The target was a DUF1876 domain-containing protein, or possibly one domain of it. Its binding site was a largely hydrophobic helix face, with acidic residues at both ends and adjoining strand and loop residues.

Target sequence: MNDETTNTPTRTKTWTLRVDLFEEGDVTKVHAVLDTGDNRLESRTEAHRNPHDPPAPEIGDEYAAGRALVDLGHQLLRFGTADAAANEPPLQG

Starting minibinder, 67 residues: MNMPPAELKQAIEIVMPAIKASIESIEKKGGGNDELLKDLKETLKQFSELKKKVEKKIAEERAAAAN

This is the structural model for those sequences.
Amino acid sequence: MNDETTNTPTRTKTWTLRVDLFEEGDVTKVHAVLDTGDNRLESRTEAHRNPHDPPAPEIGDEYAAGRALVDLGHQLLRFGTADAAANEPPLQG
Amino acid sequence: MNMPPAELKQAIEIVMPAIKASIESIEKKGGGNDELLKDLKETLKQFSELKKKVEKKIAEERAAAAN
Repeated sequence: MNDETTNTPTRTKTWTLRVDLFEEGDVTKVHAVLDTGDNRLESRTEAHRNPHDPPAPEIGDEYAAGRALVDLGHQLLRFGTADAAANEPPLQG
Repeated sequence: MNMPPAELKQAIEIVMPAIKASIESIEKKGGGNDELLKDLKETLKQFSELKKKVEKKIAEERAAAAN
């Protein structure tokens, strides 16, 4: 355990993961943002309720949010893969 | 566009708990979307592996700087 409580100037870096959900009829749309200050990763996803299933907005929310998290995860994995193996340089650019 | 190893590690550590919570929430609701659950669990596994690689790279850079 390191005691790093020395008196240094406050340097505040705020990293956020924000997930906004928008329910529009049978569709939940999600906008997920990972903001690290130097990098901003975004994902926009949607999930339709199956018209044969009962209405369950919470389930649609969770599916759309889950898809957004998968997409953000893939973006981070591409950074890691590109750094380690240079596997996807300028594919998205 | 590359992300420094320390920044990438922290980004993974922010997103991993969210992925775990998403898996738990879908499973508790009796989720029928096996493809999404499979993707979430695979992403979590890949994050665990990437985190190990990033931590190893940070340690190797620290060892190299010490020599």

All structures and binding effects described here were inferred by computation, and none was measured.

The binder's first helix lay against target Trp15, Leu34, Leu69 and Leu76. Its second followed the target helix over Gly66, Val70, Gly73, Leu77 and Gly80, and the connecting loop passed target Tyr63. Each round changed the best design so far, called the parent.

## Round 1: Ile19

The change p.Ile19Ala was predicted to diminish binding, and was dropped. Both side chains only grazed target Leu69, but with alanine, binder Thr43 lost contact with target Gly73. Isoleucine may have helped position the two binder helices, a role its own light contact would not reveal.

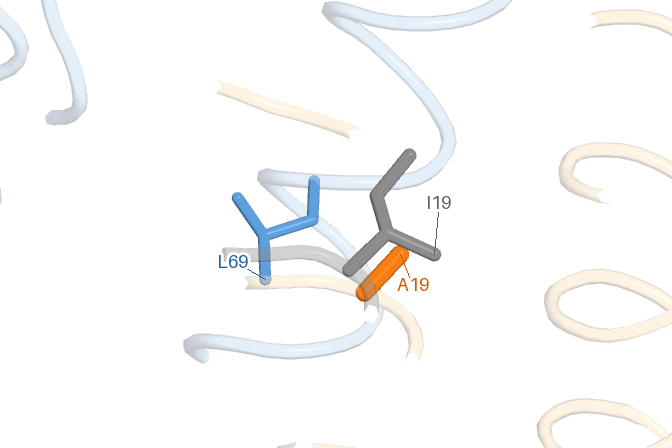
The change p.Ile19Ala beside target Leu69, with the old side chain gray, the new one orange and target residues blue. Only one of the repeated predictions is pictured each time, with dashes for its possible hydrogen bonds; some don't hold up in repeat predictions, and the text doesn't count them.

## Round 2: Leu36

The predicted effect of p.Leu36Pro was negative, so the parent stayed. Leucine had covered target Tyr63, Gly66 and Arg67, whereas proline missed Gly66. A glycine leaves a hollow on a helix that leucine can fill. Proline probably fell short of it, and may also have disturbed the second helix.

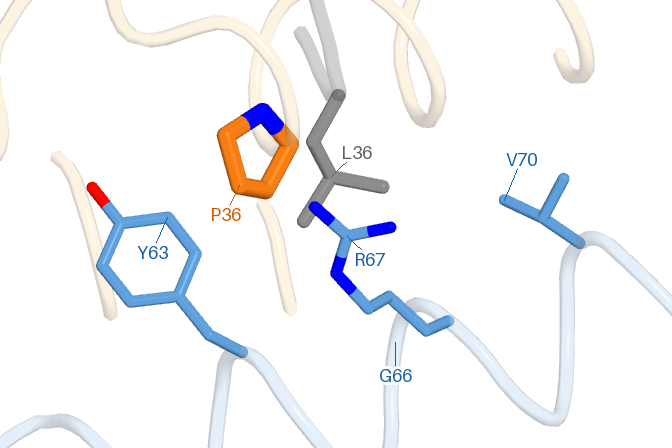
The change p.Leu36Pro with target Tyr63, Gly66, Arg67 and Val70.

## Round 3: Met1

The change p.Met1Ser was predicted to boost binding, and this variant became the parent. Either residue merely brushed target Phe79, and binder Ile14 lost contact with target Leu17, so the contacts did not explain the gain. A small polar residue may simply have suited the chain end.

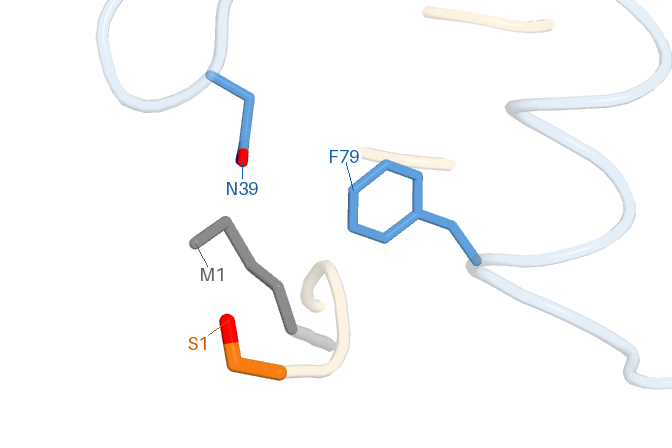
The change p.Met1Ser near target Asn39 and Phe79.

## Round 4: Lys53

With p.Lys53Arg, predicted binding was essentially unchanged, and lysine was kept. This second-helix position made no lasting contact with the target in either form, and the exchange preserved its positive charge.

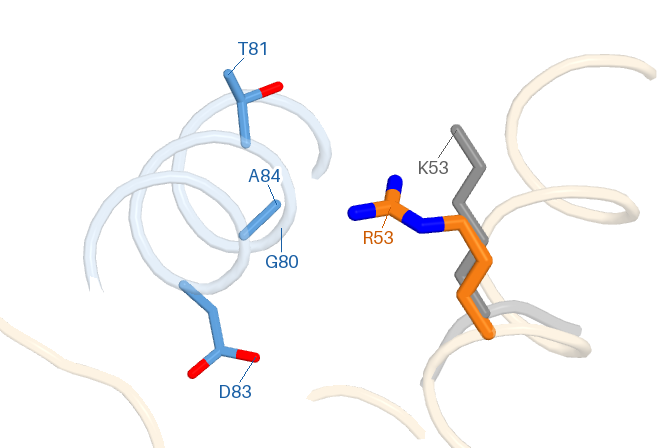
The change p.Lys53Arg with target Gly80, Thr81, Asp83 and Ala84.

## Round 5: Glu7 and Leu36

The pair p.Glu7Ser/p.Leu36His was expected to hurt binding badly, and was discarded. Serine still touched target Trp15 but lacked glutamate's hydrogen bonds to target Thr36 and Asn39. Histidine, like proline before it, lost target Gly66, and its polar ring was plausibly a poor substitute for leucine. The two effects could not be separated.

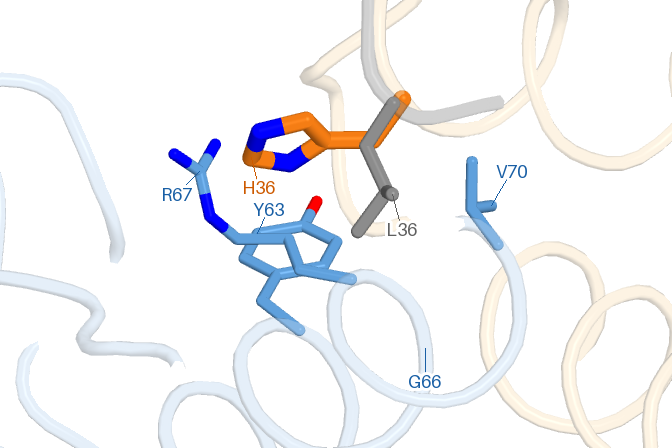
The change p.Leu36His with target Tyr63, Gly66, Arg67 and Val70.

## Round 6: Ala18 and Ile19

By the model, p.Ala18Ile/p.Ile19Tyr was less likely to bind than the parent, which was retained. Binder Ile18 reached target Leu17 as well as Leu69, while binder Tyr19 leaned on Leu69 and hydrogen-bonded to the target backbone at Leu69 and Gly73. Added contacts thus brought no predicted benefit, perhaps because the larger neighbours crowded the first helix.

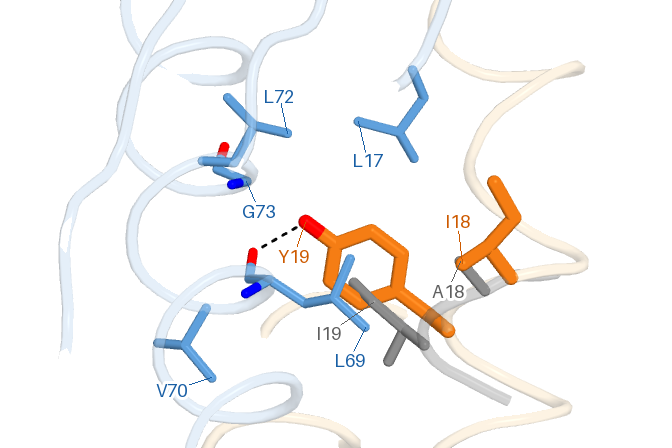
The changes p.Ala18Ile/p.Ile19Tyr with target Leu17, Leu69 and Gly73.

## Round 7: Ile26

The predicted effect of p.Ile26Leu was neutral, and the parent stood. Isoleucine had skimmed target Glu62, whereas leucine rested against target Tyr63. The two isomers apparently served about equally well here.

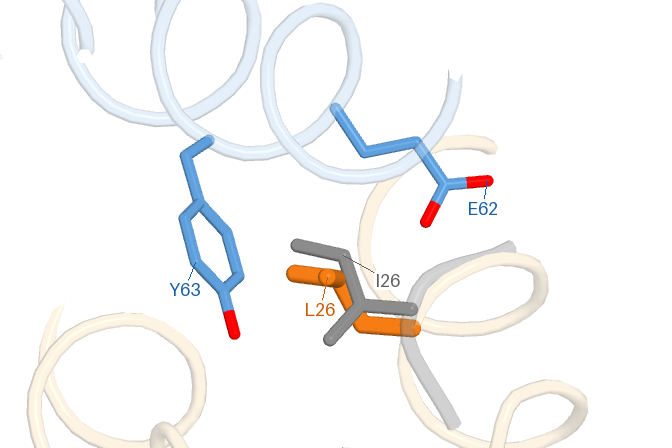
The change p.Ile26Leu beside target Glu62 and Tyr63.

## Round 8: Glu7 and Ile26

The pair p.Glu7Tyr/p.Ile26Ala was predicted to diminish binding sharply, and neither change was kept. Tyrosine lay against target Trp15, Thr36 and Asn39 without glutamate's hydrogen bonds, and alanine gave up the faint contact with target Glu62. Added bulk at position 7, lost bulk at 26, or both could have been responsible.

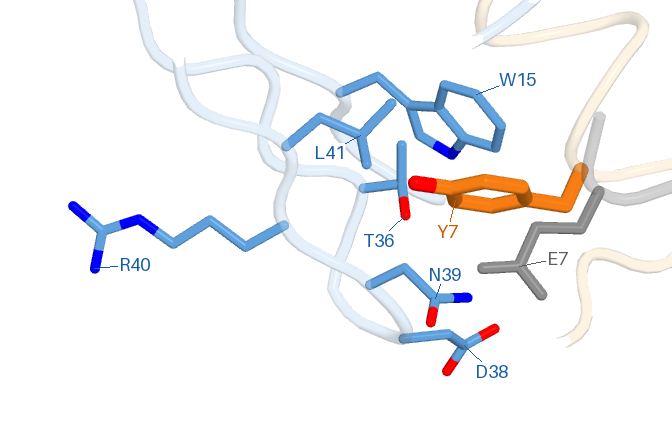
The change p.Glu7Tyr with target Trp15, Thr36, Asp38 and Asn39.

## Round 9: Asp39

For p.Asp39Trp, the predicted effect was strongly negative, so aspartate remained. Both residues contacted target Val70, and binder Ile14 regained target Leu17, leaving the penalty unexplained by contacts. The indole found no new partner, and may have left a large nonpolar surface where a charge was more comfortable.

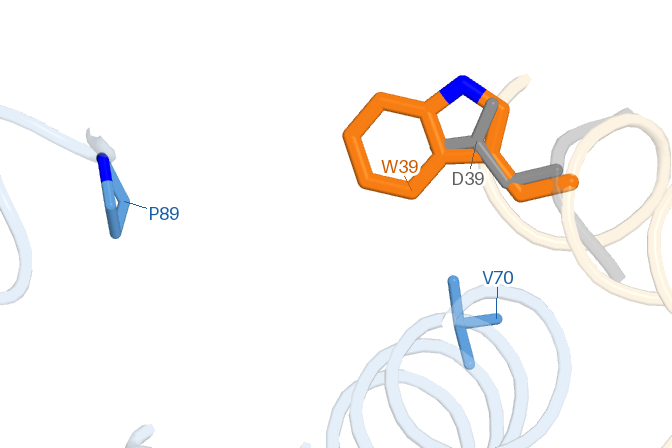
The change p.Asp39Trp with target Val70 and Pro89.

## Round 10: Gln10 and Phe47

The variant p.Gln10Tyr/p.Phe47Tyr was far less likely to bind, by the model, and was set aside. Binder position 10 stayed against target Trp15. Binder Phe47 had sat over target Gly73, Leu76 and Leu77; tyrosine hydrogen-bonded to the Gly73 backbone but lost Leu77. Binder Asp39 also left target Val70. Fitting a hydroxyl into that hydrophobic patch may have been costly, although neither change was tested alone.

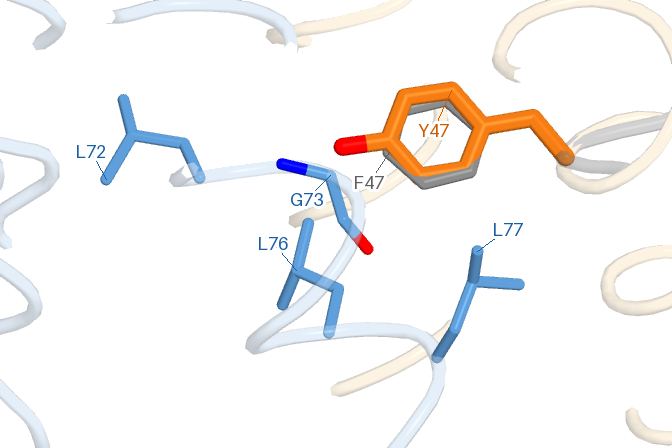
The change p.Phe47Tyr with target Leu72, Gly73, Leu76 and Leu77.

## Round 11: Gly31 and Asn33

The pair p.Gly31Leu/p.Asn33Leu was expected to help binding, and both changes entered the parent. Where glycine had made no stable contact, binder Leu31 lay against target Glu58 and Glu62. Binder Leu33 took over asparagine's place on target Tyr63. Elsewhere, binder Asn2 gained a backbone hydrogen bond to target Asn39, and binder Lys29 lost its close packing with Glu62 while keeping the salt bridge.

Glutamate has a nonpolar stem and tyrosine a broad ring face, so the leucines plausibly found hydrophobic surface in an otherwise polar region. Which mattered more was unresolved.

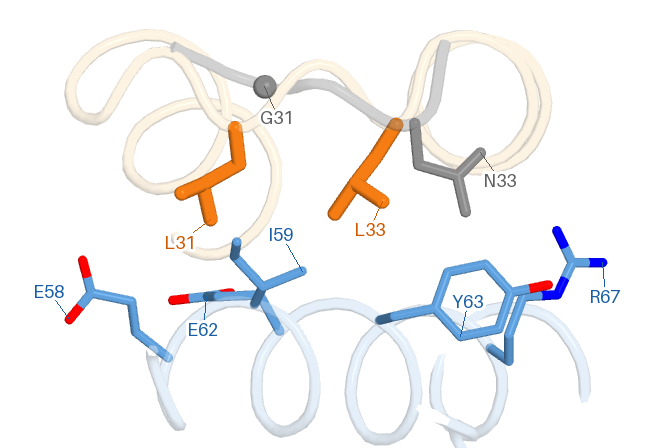
The changes p.Gly31Leu/p.Asn33Leu with target Glu58, Ile59, Glu62 and Tyr63.

## Round 12: Ser1 and Ile12

The predicted effect of p.Ser1Phe/p.Ile12Tyr was strongly negative, and the parent was retained. Binder residue 1 moved from target Phe79 to Gly80 and made a backbone hydrogen bond to target Asp83, while binder Asn2 lost its bond to target Asn39. Tyrosine at 12, like isoleucine, scarcely reached target Leu76. Either the rearranged terminus or the added bulk in the first helix could have carried the cost.

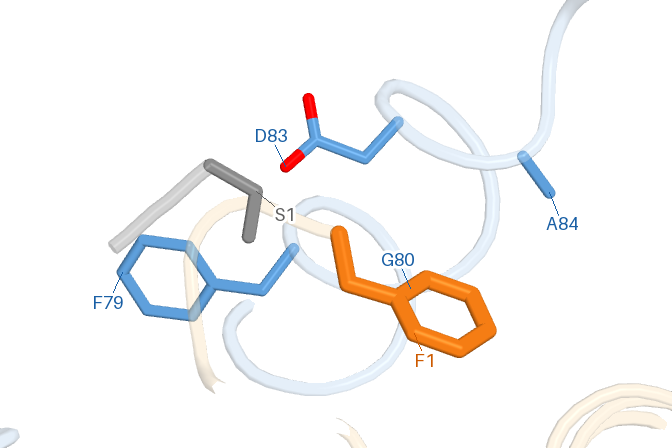
The change p.Ser1Phe near target Phe79, Gly80 and Asp83, with the old binder superimposed on the new pose.

## Round 13: Glu7 and Leu33

The pair p.Glu7Arg/p.Leu33Lys was predicted to diminish binding, and was dropped. In this parent, binder Glu7 contacted only target Trp15. Arginine left that ring for target Thr36 and a salt bridge with target Asp38, but also approached the like charge of target Lys13. Lysine at 33 kept target Tyr63, and binder Ile26 lost target Glu62. Repulsion, or poorer hydrophobic cover of either ring, may have outweighed the salt bridge.

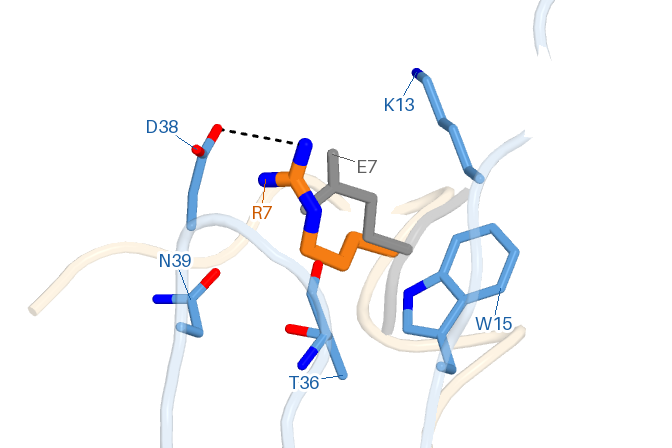
The change p.Glu7Arg with target Lys13, Trp15, Thr36 and Asp38.

## Round 14: Ser1

The change p.Ser1Arg was expected to hurt binding, so serine stayed. Serine had rested on target Phe79 in this parent, whereas arginine made only glancing contact with target Asp38, Asn39 and Phe79. Together with the methionine and phenylalanine variants, this suggested a preference for a small first residue.

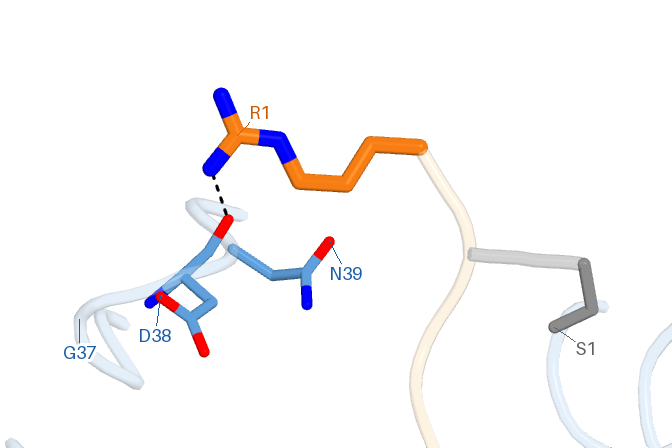
The change p.Ser1Arg near target Gly37, Asp38 and Asn39, with the old binder overlaid on the new pose.

## Round 15: Leu36 and Gln46

By the model, p.Leu36Trp/p.Gln46Phe was much less likely to bind, and it was not carried forward. Tryptophan kept leucine's partners and added target Val70, while position 46 exchanged target Leu77 for Gln92. Some contacts formed elsewhere, but binder Asp39 lost a salt bridge to target Arg67, binder Val15 left target Leu34, and binder Asn2 lost its hydrogen bond. Such scattered differences suggested that one or both rings had shifted how the binder sat.

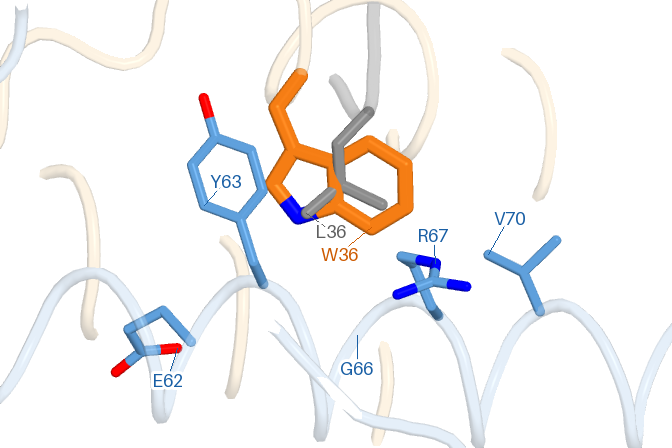
The change p.Leu36Trp with target Tyr63, Gly66, Arg67 and Val70.

## Round 16: Leu31 and Thr43

The pair p.Leu31Phe/p.Thr43Phe was predicted to diminish binding greatly, and the parent stood. Binder Phe31 added target Ile59. Binder Phe43 spread over target Val70, Gly73, His74 and Leu77, where threonine had touched only Gly73. Meanwhile, binder Asp39 lost Val70 and binder Asn2 its hydrogen bond. A ring at 43 may have wedged binder and target apart, though its effect was not isolated.

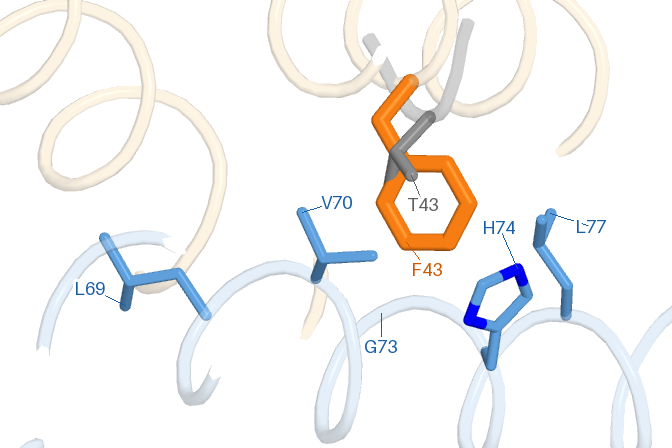
The change p.Thr43Phe with target Val70, Gly73, His74 and Leu77.

## Round 17: Glu7

The change p.Glu7Ala was expected neither to help nor to hurt, and glutamate was kept. Alanine preserved the contact with target Trp15, although binder Asn2 lost its bond to target Asn39. Neither that bond nor the glutamate's charge therefore seemed essential in this parent, a caution against blaming the earlier paired results on loss of glutamate alone.

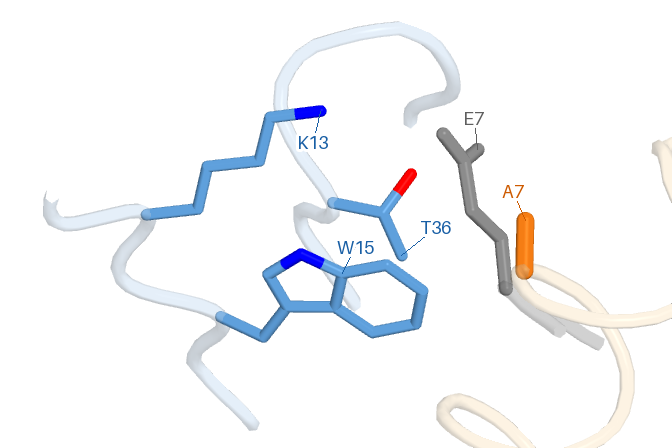
The change p.Glu7Ala with target Lys13, Trp15 and Thr36.

## The best design and the target's preferences

The best design was that of round 11, carrying p.Met1Ser/p.Gly31Leu/p.Asn33Leu. By the model, it was far more likely to bind than the starting design, and its interface was predicted with confidence.

Final sequence: SNMPPAELKQAIEIVMPAIKASIESIEKKGLGLDELLKDLKETLKQFSELKKKVEKKIAEERAAAAN

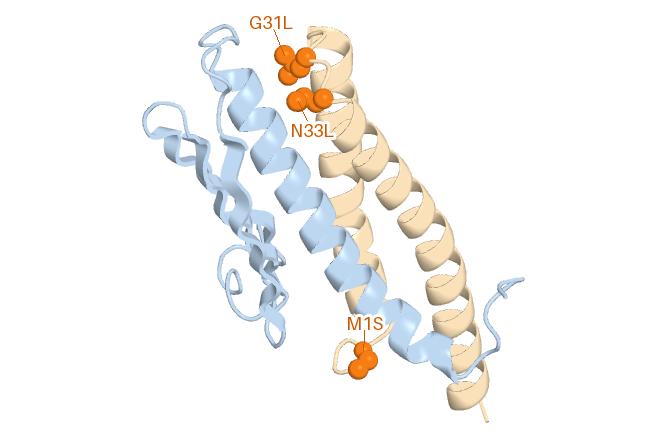
The final complex, with the target pale blue, the binder pale orange and side chains differing from the start as orange spheres.

The predictions favored a closely fitted hydrophobic stripe over the target helix's glycines: binder Leu36 and Leu40 on Gly66, binder Thr43 and Phe47 on Gly73, and binder Leu50 on Gly80. Leucine fared best at 36, although only proline was tested there alone. Alongside, binder Met3, Leu8, Ala11, Ile14 and Val15 covered the patch formed by target Trp15, Leu34, Leu76 and Phe79; these positions, like 40 and 50, were never varied.

Around that core, the predictions favored leucines at binder 31 and 33, taken together, a small residue at 1, isoleucine at 19 and aspartate at 39, near target Arg67. Binder Ser25 and Lys29 supplied polar partners for target Glu62. Alanine at 7, leucine at 26 and arginine at 53 were tolerated.

What the predictions most consistently disfavored was added aromatic bulk. Every variant that introduced an aromatic residue fared worse, though most carried a second change, and even extra contacts or hydrogen bonds did not rescue them. The modelled interface preferred modest side chains that let the helices lie close against the target.